# A nanobody interface on a thioesterase domain-containing protein

The starting design is a nanobody (VHH) whose three CDR loops rest across strands and neighboring helices of its target, a thioesterase domain-containing protein. Nothing here is tested at the bench: all structures and binding effects are computed.

Target sequence: MVVGVVEDWFSEALNWSFQEMHLEHKLGVPTVSIECQFQSACRIGDTIDFSLTLAHLGNSSCTVHIVAQCQDRPVFDTKNILVLTELSAEALVSRPFPESYREKMKPYLEG

Starting nanobody: QVQLVESGGGLVQPGRSLRLSCAASGYSIRFNYSAWYRQAPGKQRELVASIGAYGRTNYADSVKGRFTISRDNGKNTVYLQMNSLKPEDTAVYYCNVGFRKYWGQGTQVTVSS

Predicted complex (target, then binder):
Amino acid sequence: MVVGVVEDWFSEALNWSFQEMHLEHKLGVPTVSIECQFQSACRIGDTIDFSLTLAHLGNSSCTVHIVAQCQDRPVFDTKNILVLTELSAEALVSRPFPESYREKMKPYLEG
Amino acid sequence: QVQLVESGGGLVQPGRSLRLSCAASGYSIRFNYSAWYRQAPGKQRELVASIGAYGRTNYADSVKGRFTISRDNGKNTVYLQMNSLKPEDTAVYYCNVGFRKYWGQGTQVTVSS
């Protein structure tokens, strides 16, 4: 669920699908850290609404903050740290976000 | 830096329509929960309509079929189309983004003969 929201954000908000990132650019954005607070359960028939923001935007990393609620009831709060990395067999090499994508990410920074 | 500016309120006769706008700056409404709330004098603020990150909408029972929430990501603006207005819709309407995180100053809607 959270991974799907992140993937949709890259594709739709940044115009940078994981398929393009992997195949064209030879990059990935593995999650290196997850913090999650489960606050309540949804009931059968309930629907979950999301908000996605960035708690932090670094050179090669970002912290994606996803909050989920059922109506006005908080369900979970997660912070995922992603690092842009090369997809080589020798890779543990981070890469800075290209400036064009960084500019698309900035509007999601928490104020 | 983050500002939500509501517009489109006013005095109208019952049965007429109004369209409220909430223009956001300094913050993207894309992938963010957005909502319209209203507060009549002496009453608590209540949810009127919401639109989720993926475009799913919800409405208070009292406005279903008459009001429509929408979002224009290109203009970074959330809308509330209010049709068939009734005197009981009279209230200050507030825009909210991010599950009560950011609020506009409100716009008055008055429905009176």
């Amino acid at each position: 669920m959270v991974v799907g929201v992140v993937e949709d954000w890259f594709s739709e908000a940044l115009n940078w699908s994981f398929q393009e990132m992997h195949l064209e650019h030879k990059l990935g954005v593995p999650t290196v850290s997850i913090e999650c607070q489960f606050q309540s359960a949804c009931r059968i028939g309930d629907t979950i609404d999301f908000s996605l923001t960035l708690a932090h935007l670094g050179n090669s990393s970002c912290t994606v903050h996803i909050v989920a609620q059922c109506q006005d009831r908080p369900v979970f709060d997660t912070k995922n740290i992603l690092v842009l990395t090369e997809l080589s067999a020798e890779a543990l090499v981070s890469r800075p976000f290209p400036e064009s994508y960084r500019e698309k990410m900035k509007p999601y920074l928490e104020g | 830096q983050v500002q939500l500016v509501e517009s489109g309120g006013g005095l109208v006769q019952p049965g007429r329509s109004l369209r409220l706008s909430c223009a956001a700056s300094g913050y993207s409404i894309r992938f963010n929960y957005s909502a319209w709330y209203r507060q009549a004098p002496g009453k608590q603020r209540e949810l009127v309509a919401s639109i989720g990150a993926y475009g799913r909408t919800n409405y208070a029972d009292s406005v279903k079929g008459r009001f429509t929430i929408s979002r224009d990501n290109g203009k970074n603006t959330v809308y509330l189309q209010m049709n068939s207005l009734k005197p009981e819709d009279t209230a200050v309407y507030y825009c909210n983004v991010g599950f009560r995180k950011y609020w506009g100053q409100g716009t008055q809607v008055t429905v009176s003969s």

Numbering is sequential along each chain, with no antibody scheme. In CDR1, binder S28 and R30 meet target Y108, F31 lies against the helix bearing target D8 and W9, and N32 and Y33 sit by the strand around target S51. In CDR2, binder Y54 hydrogen-bonds to target D8. In CDR3, binder F99 covers the strands, while R100 forms a salt bridge with target D72.

Each design mutates the parent sequence, meaning the best nanobody so far.

## The loops facing the target's helices and strands

Q: What does G52M+Y54F do in CDR2?

A: Predicted binding is reduced. In the parent sequence, G52 grazes target D49, while Y54 rests against target V5 and D8. The mutations add bulk and remove the hydroxyl that bonds to target D8. The model cannot place this design reliably, and either change could be responsible.

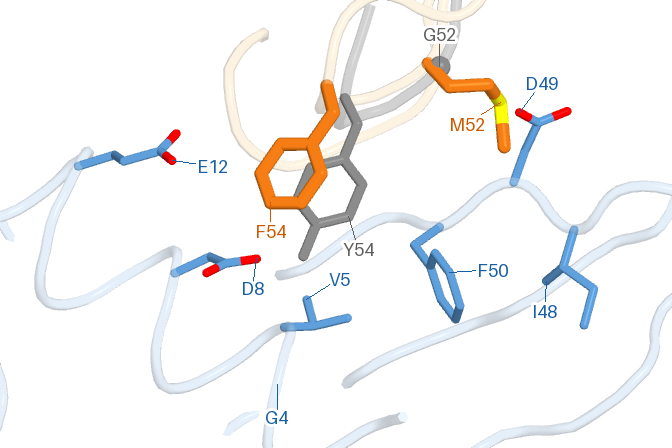
G52M+Y54F is overlaid on the parent's pose near target V5, D8 and D49, with old side chains gray, new ones orange and target residues blue. Dashes in these pictures mark polar contacts in a single prediction; the discussion ignores those that don't recur across predictions.

Q: How does N32D, in CDR1, fare?

A: It is predicted to be strongly deleterious. Binder N32 lies against target S51, and with aspartate no dependable pose emerges. The side chains are similar in size, which points to the new charge or the lost amide donor as the cause.

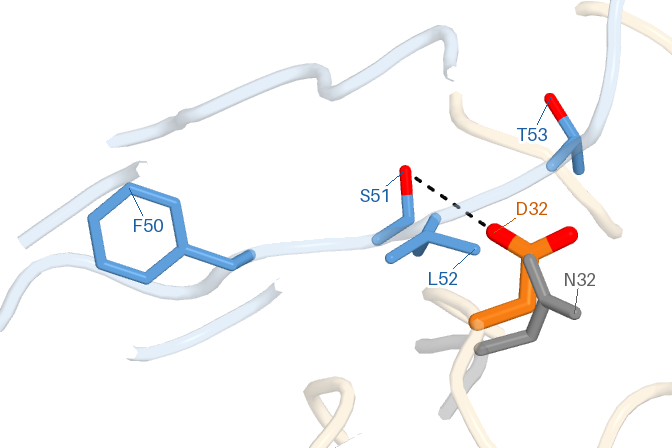
N32D is shown beside target F50, S51, L52 and T53.

Q: What follows from R30Y+F99T, in CDR1 and CDR3?

A: The pair is predicted to stabilize the complex and becomes the parent sequence. Y30 keeps arginine's hydrogen bond to the backbone of target E12, and its own backbone bonds to target Y108. The smaller T99 gives up target D49 and V67 but hydrogen-bonds to target S51. Elsewhere, binder Y37 reaches target D72, while binder F31 and Y33 lose backbone bonds to target L52 and S51. Neither mutation can be credited alone.

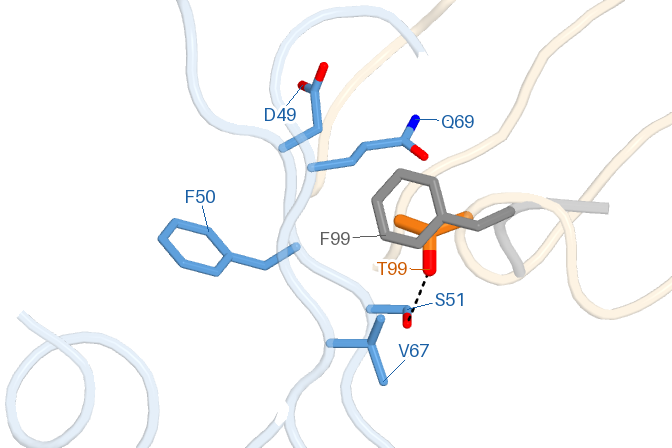
F99T appears with target D49, F50, S51, V67 and Q69.

Q: What does Y54F do by itself?

A: It is computed to be unfavorable. The ring still touches target D8, but has no hydroxyl to donate a hydrogen bond to the carboxylate. That loss probably explains the result, although binder S28 also loses its bond to target Y108.

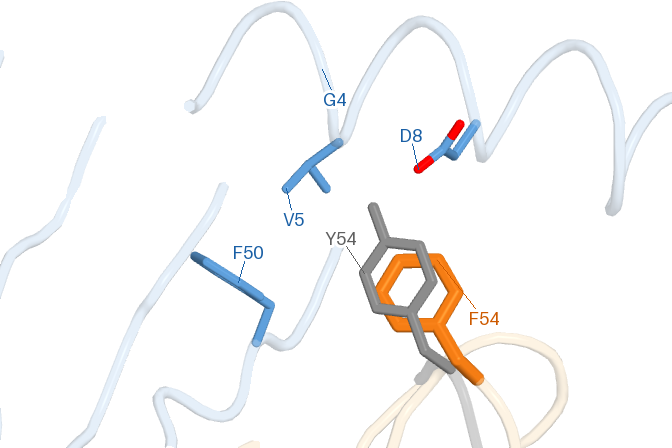
Y54F is drawn near target G4, V5, D8 and F50.

Q: How does Y30L+A53M+R100L, with a mutation in each loop, compare?

A: Predicted binding is reduced. L30 loses the contacts with target E12, and L100 trades the salt bridge to target D72 for packing against target Q69 and D72. M53 reaches target V5, F50 and S51. Binder S28 also loses its hydrogen bonds, and binder K101 its salt bridge to target E110, so the extra packing may not repay the polar losses.

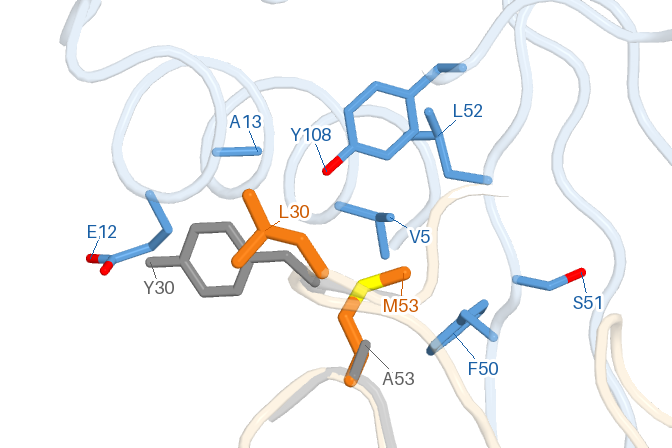
Y30L and A53M are shown among target V5, E12, A13, F50 and Y108.

## Along the target strand around S51

Q: What happens with F31V+N32W+R56L?

A: This design is predicted to destabilize the complex greatly, and its placement is uncertain. In the parent sequence, F31 covers target D8, W9 and E12, N32 hydrogen-bonds to the backbone of target L52, and R56 touches target T47. Valine offers less surface for the helix, and tryptophan may crowd the strand.

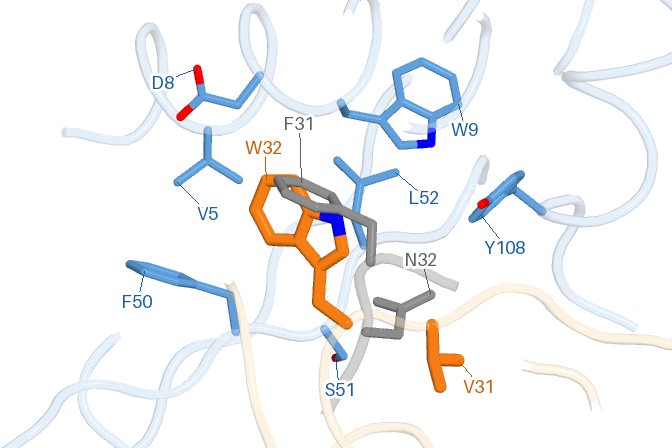
F31V and N32W are laid onto the parent's pose near target D8, W9, S51 and L52.

Q: And N32F alone?

A: Predicted binding is sharply reduced, with no reliable docked structure. Phenylalanine's side chain cannot reproduce the hydrogen bond to target L52. Since the small but charged aspartate also fares badly, the site seems to call for a compact, neutral, polar group.

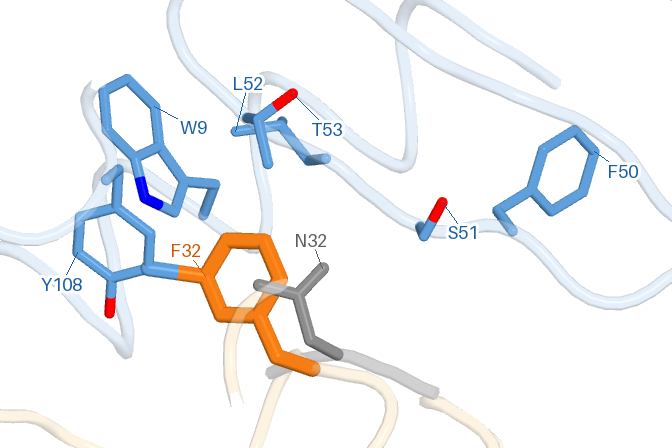
N32F appears among target W9, S51, L52 and Y108.

Q: What is the effect of Y33L+A53R?

A: The pair is computed to be highly unfavorable, and the model settles on no clear arrangement. Y33 ordinarily leans on target D49, pairs its backbone with target F50 and hydrogen-bonds to target Q69. Leucine lacks its ring and hydroxyl, while arginine may fit poorly where A53 just brushes target F50.

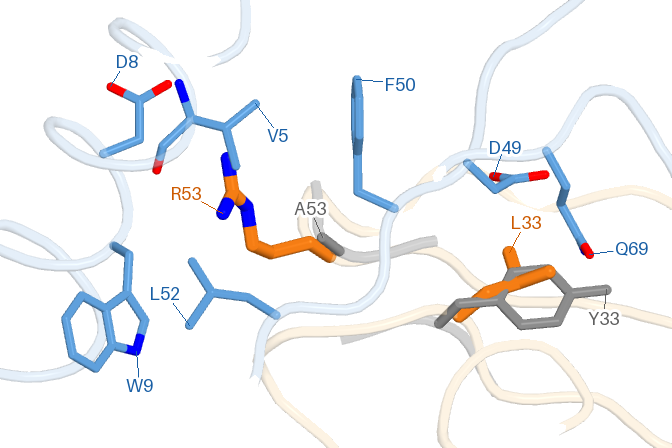
Y33L+A53R is superimposed on the parent's pose beside target D49, F50 and Q69.

Q: What does G98P do in CDR3?

A: It is predicted to be severely deleterious, leaving no trustworthy pose. G98 hardly meets target S51, so lost contact explains little. Glycine permits backbone angles that proline forbids, and the loop may depend on them.

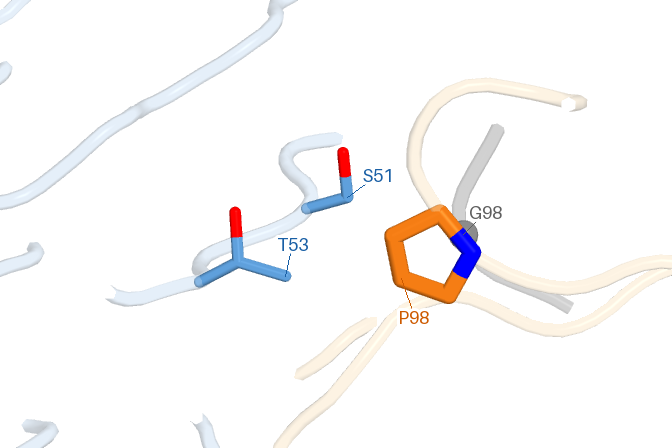
G98P is drawn beside target S51 and T53.

Q: How does N32E+R56F+G98S fare?

A: Predicted binding is greatly reduced, and the new contacts cannot be assigned. A longer, charged side chain replaces the amide by target L52, a ring replaces the arginine on target T47, and position 98 gains a side chain near target S51. The result fits the sensitivity of binder N32 without isolating it.

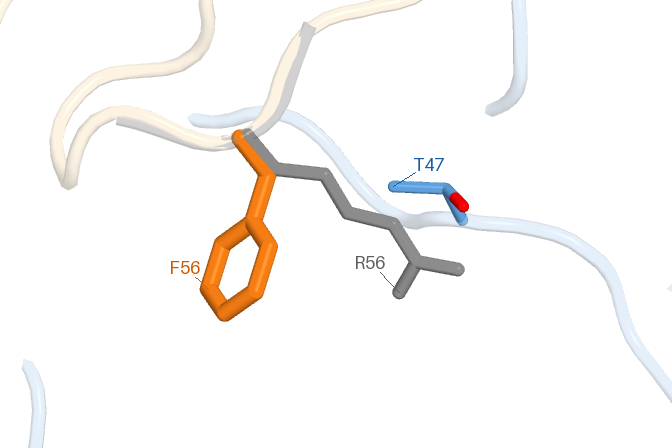
R56F is overlaid on the parent's pose next to target T47.

Q: What about Y33R+T99Y?

A: The combination is predicted to be roughly neutral, so the parent sequence stays. R33 retains the packing on target D49 and the backbone pairing with target F50, and bonds to the backbone of target Q71. Y99 leaves target F50 but reaches target V67 and P74. Gains and losses may simply balance.

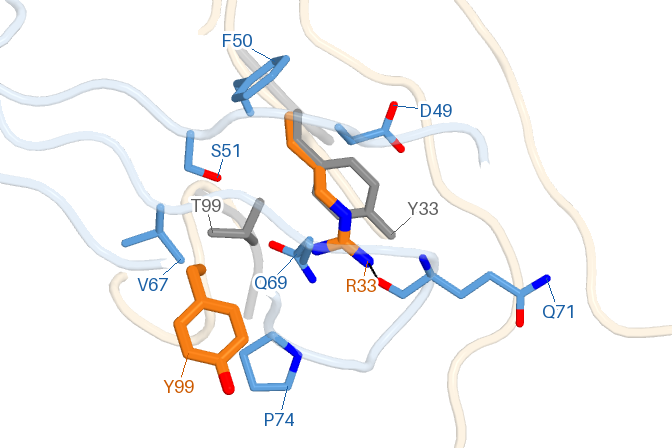
Y33R+T99Y is shown with target D49, F50, V67, Q69, Q71 and P74.

## The helical patches at target D8 and Y108

Q: What does Y54L do in CDR2?

A: It is predicted to destabilize the complex. Leucine scarcely reaches target D8 and loses the hydrogen bond, although binder F31 gains contact with target V5. Together with Y54F, this suggests that a purely hydrophobic side chain is a poorer partner for the aspartate.

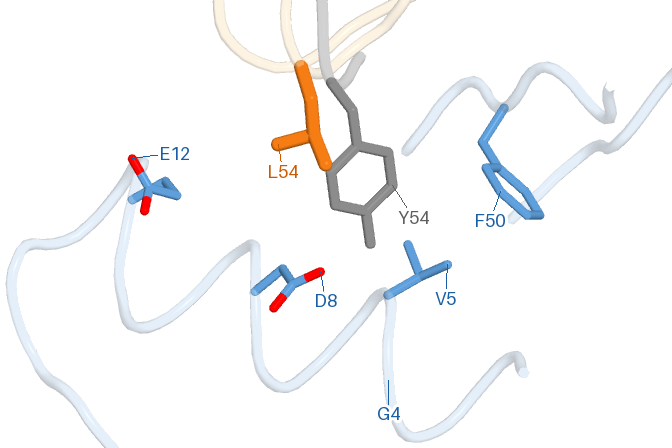
Y54L appears near target V5, D8, E12 and F50.

Q: What does S28N do in CDR1?

A: Predicted binding is improved, and S28N joins R30Y+F99T in the parent sequence. N28 still lies against target P107 and Y108, but without serine's hydrogen bonds. Binder T99 also loses its bond to target S51, and binder K101 its salt bridge to target E110. These contacts do not explain the gain.

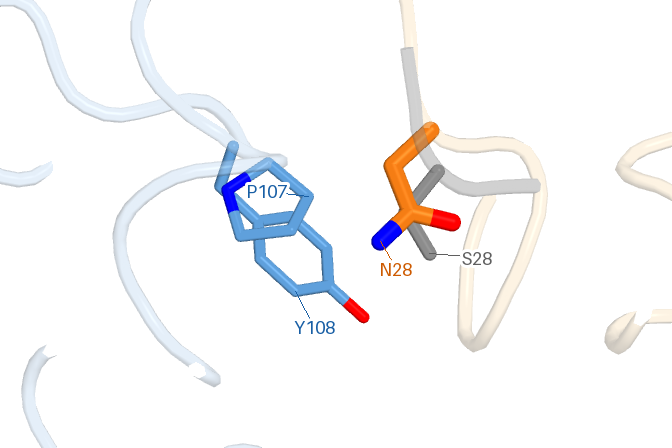
S28N is drawn against target P107 and Y108.

## CDR3, its neighboring loops and the strand surface

Q: How does G98R fare?

A: It is computed to be strongly unfavorable. Where glycine only skims target S51, arginine hydrogen-bonds to target T53 and H65, touches target V67 and forms a salt bridge with target E110. Neighboring binder T99 leaves target F50 and bonds to target Q69. The added contacts do not account for the outcome; losing glycine may strain the loop.

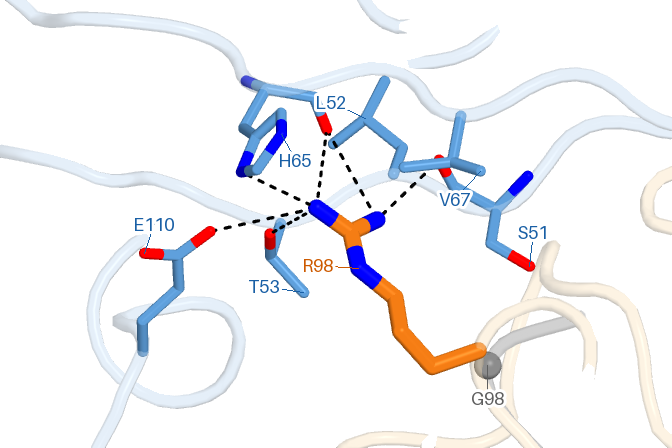
G98R is shown among target S51, T53, H65, V67 and E110.

Q: What happens when N32D+Y54F+G98R come together?

A: Predicted binding is much reduced, and no credible pose results. The mutations alter the residues that hydrogen-bond to target L52 and D8, along with the glycine near target S51. Each is computed to be unfavorable alone, and there is no sign that they compensate for one another.

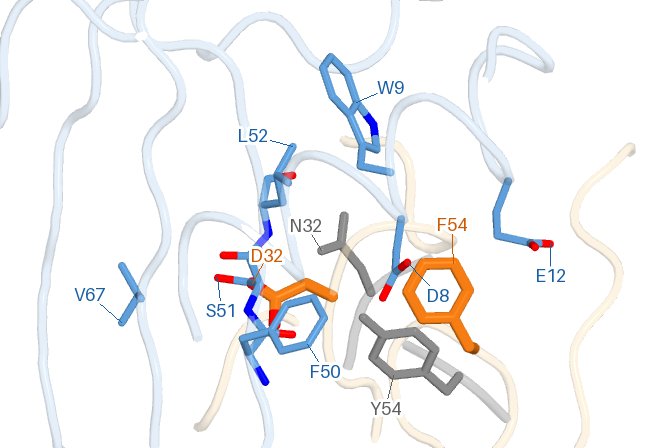
N32D and Y54F are laid onto the parent's pose near target D8, W9, S51 and L52.

Q: What is the effect of A53R+G98L+R100S?

A: This design is predicted to be highly deleterious, with its orientation unresolved. It adds bulk where A53 and G98 lightly touch target F50 and S51, and shortens R100, which bonds to the backbone of target D72. The single mutations at position 98 make G98L a plausible contributor.

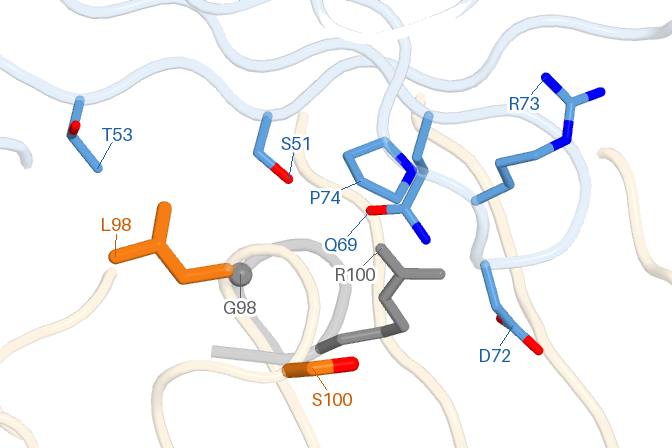
G98L and R100S appear with target S51, T53, Q69 and D72.

Q: How does N28Y+Y30T+T99L compare?

A: It is computed to be favorable and becomes the parent sequence. Y28 stays against target P107 and Y108. T30 gives up target E12 and A13 but keeps its backbone bond to target Y108. L99 retains target F50, S51 and Q69 and adds target D49, V67 and A68, while binder Y33 loses its bond to target Q69. Broader packing across the strands may help, but the mutations are not tested separately.

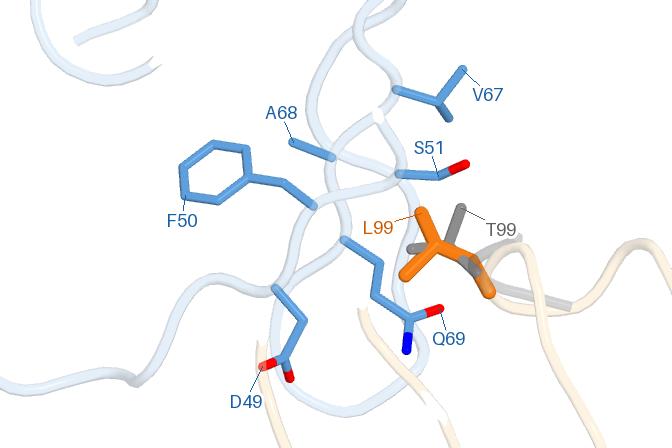
T99L is drawn over target D49, F50, S51, V67, A68 and Q69.

## What the target wants from a binder

The best design overall carries S28Y+R30T+F99L relative to the start. Its predicted binding is greatly improved, and its interface is modelled with confidence.

Final nanobody: QVQLVESGGGLVQPGRSLRLSCAASGYYITFNYSAWYRQAPGKQRELVASIGAYGRTNYADSVKGRFTISRDNGKNTVYLQMNSLKPEDTAVYYCNVGLRKYWGQGTQVTVSS

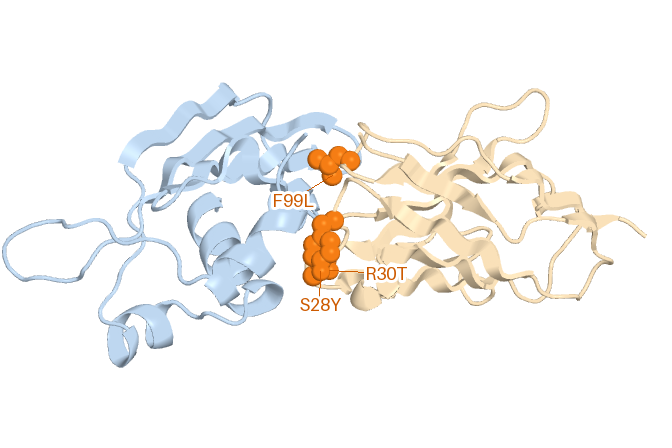
The whole final complex shows the target in pale blue, the binder in pale orange and side chains that differ from the start as orange spheres.

The predictions favor a binder that hydrogen-bonds to the target's strand backbone and packs on the surfaces around it. Binder N32 supplies a small, neutral amide by target L52, and position 33 pairs its backbone with target F50, as tyrosine or, alongside T99Y, as arginine. Binder Y54 offers a hydroxyl to target D8. The ring of binder F31 covers the same helix, though it is never mutated alone.

Other binder positions allow more choice. The favored combination has leucine at 99 spanning the strands, tyrosine at 28 against target P107 and Y108, and threonine at 30 bonding through its backbone.

The predictions argue against acidic or bulky residues at binder position 32, purely hydrophobic ones at 54, and replacing glycine at 98, even with a side chain that makes new contacts.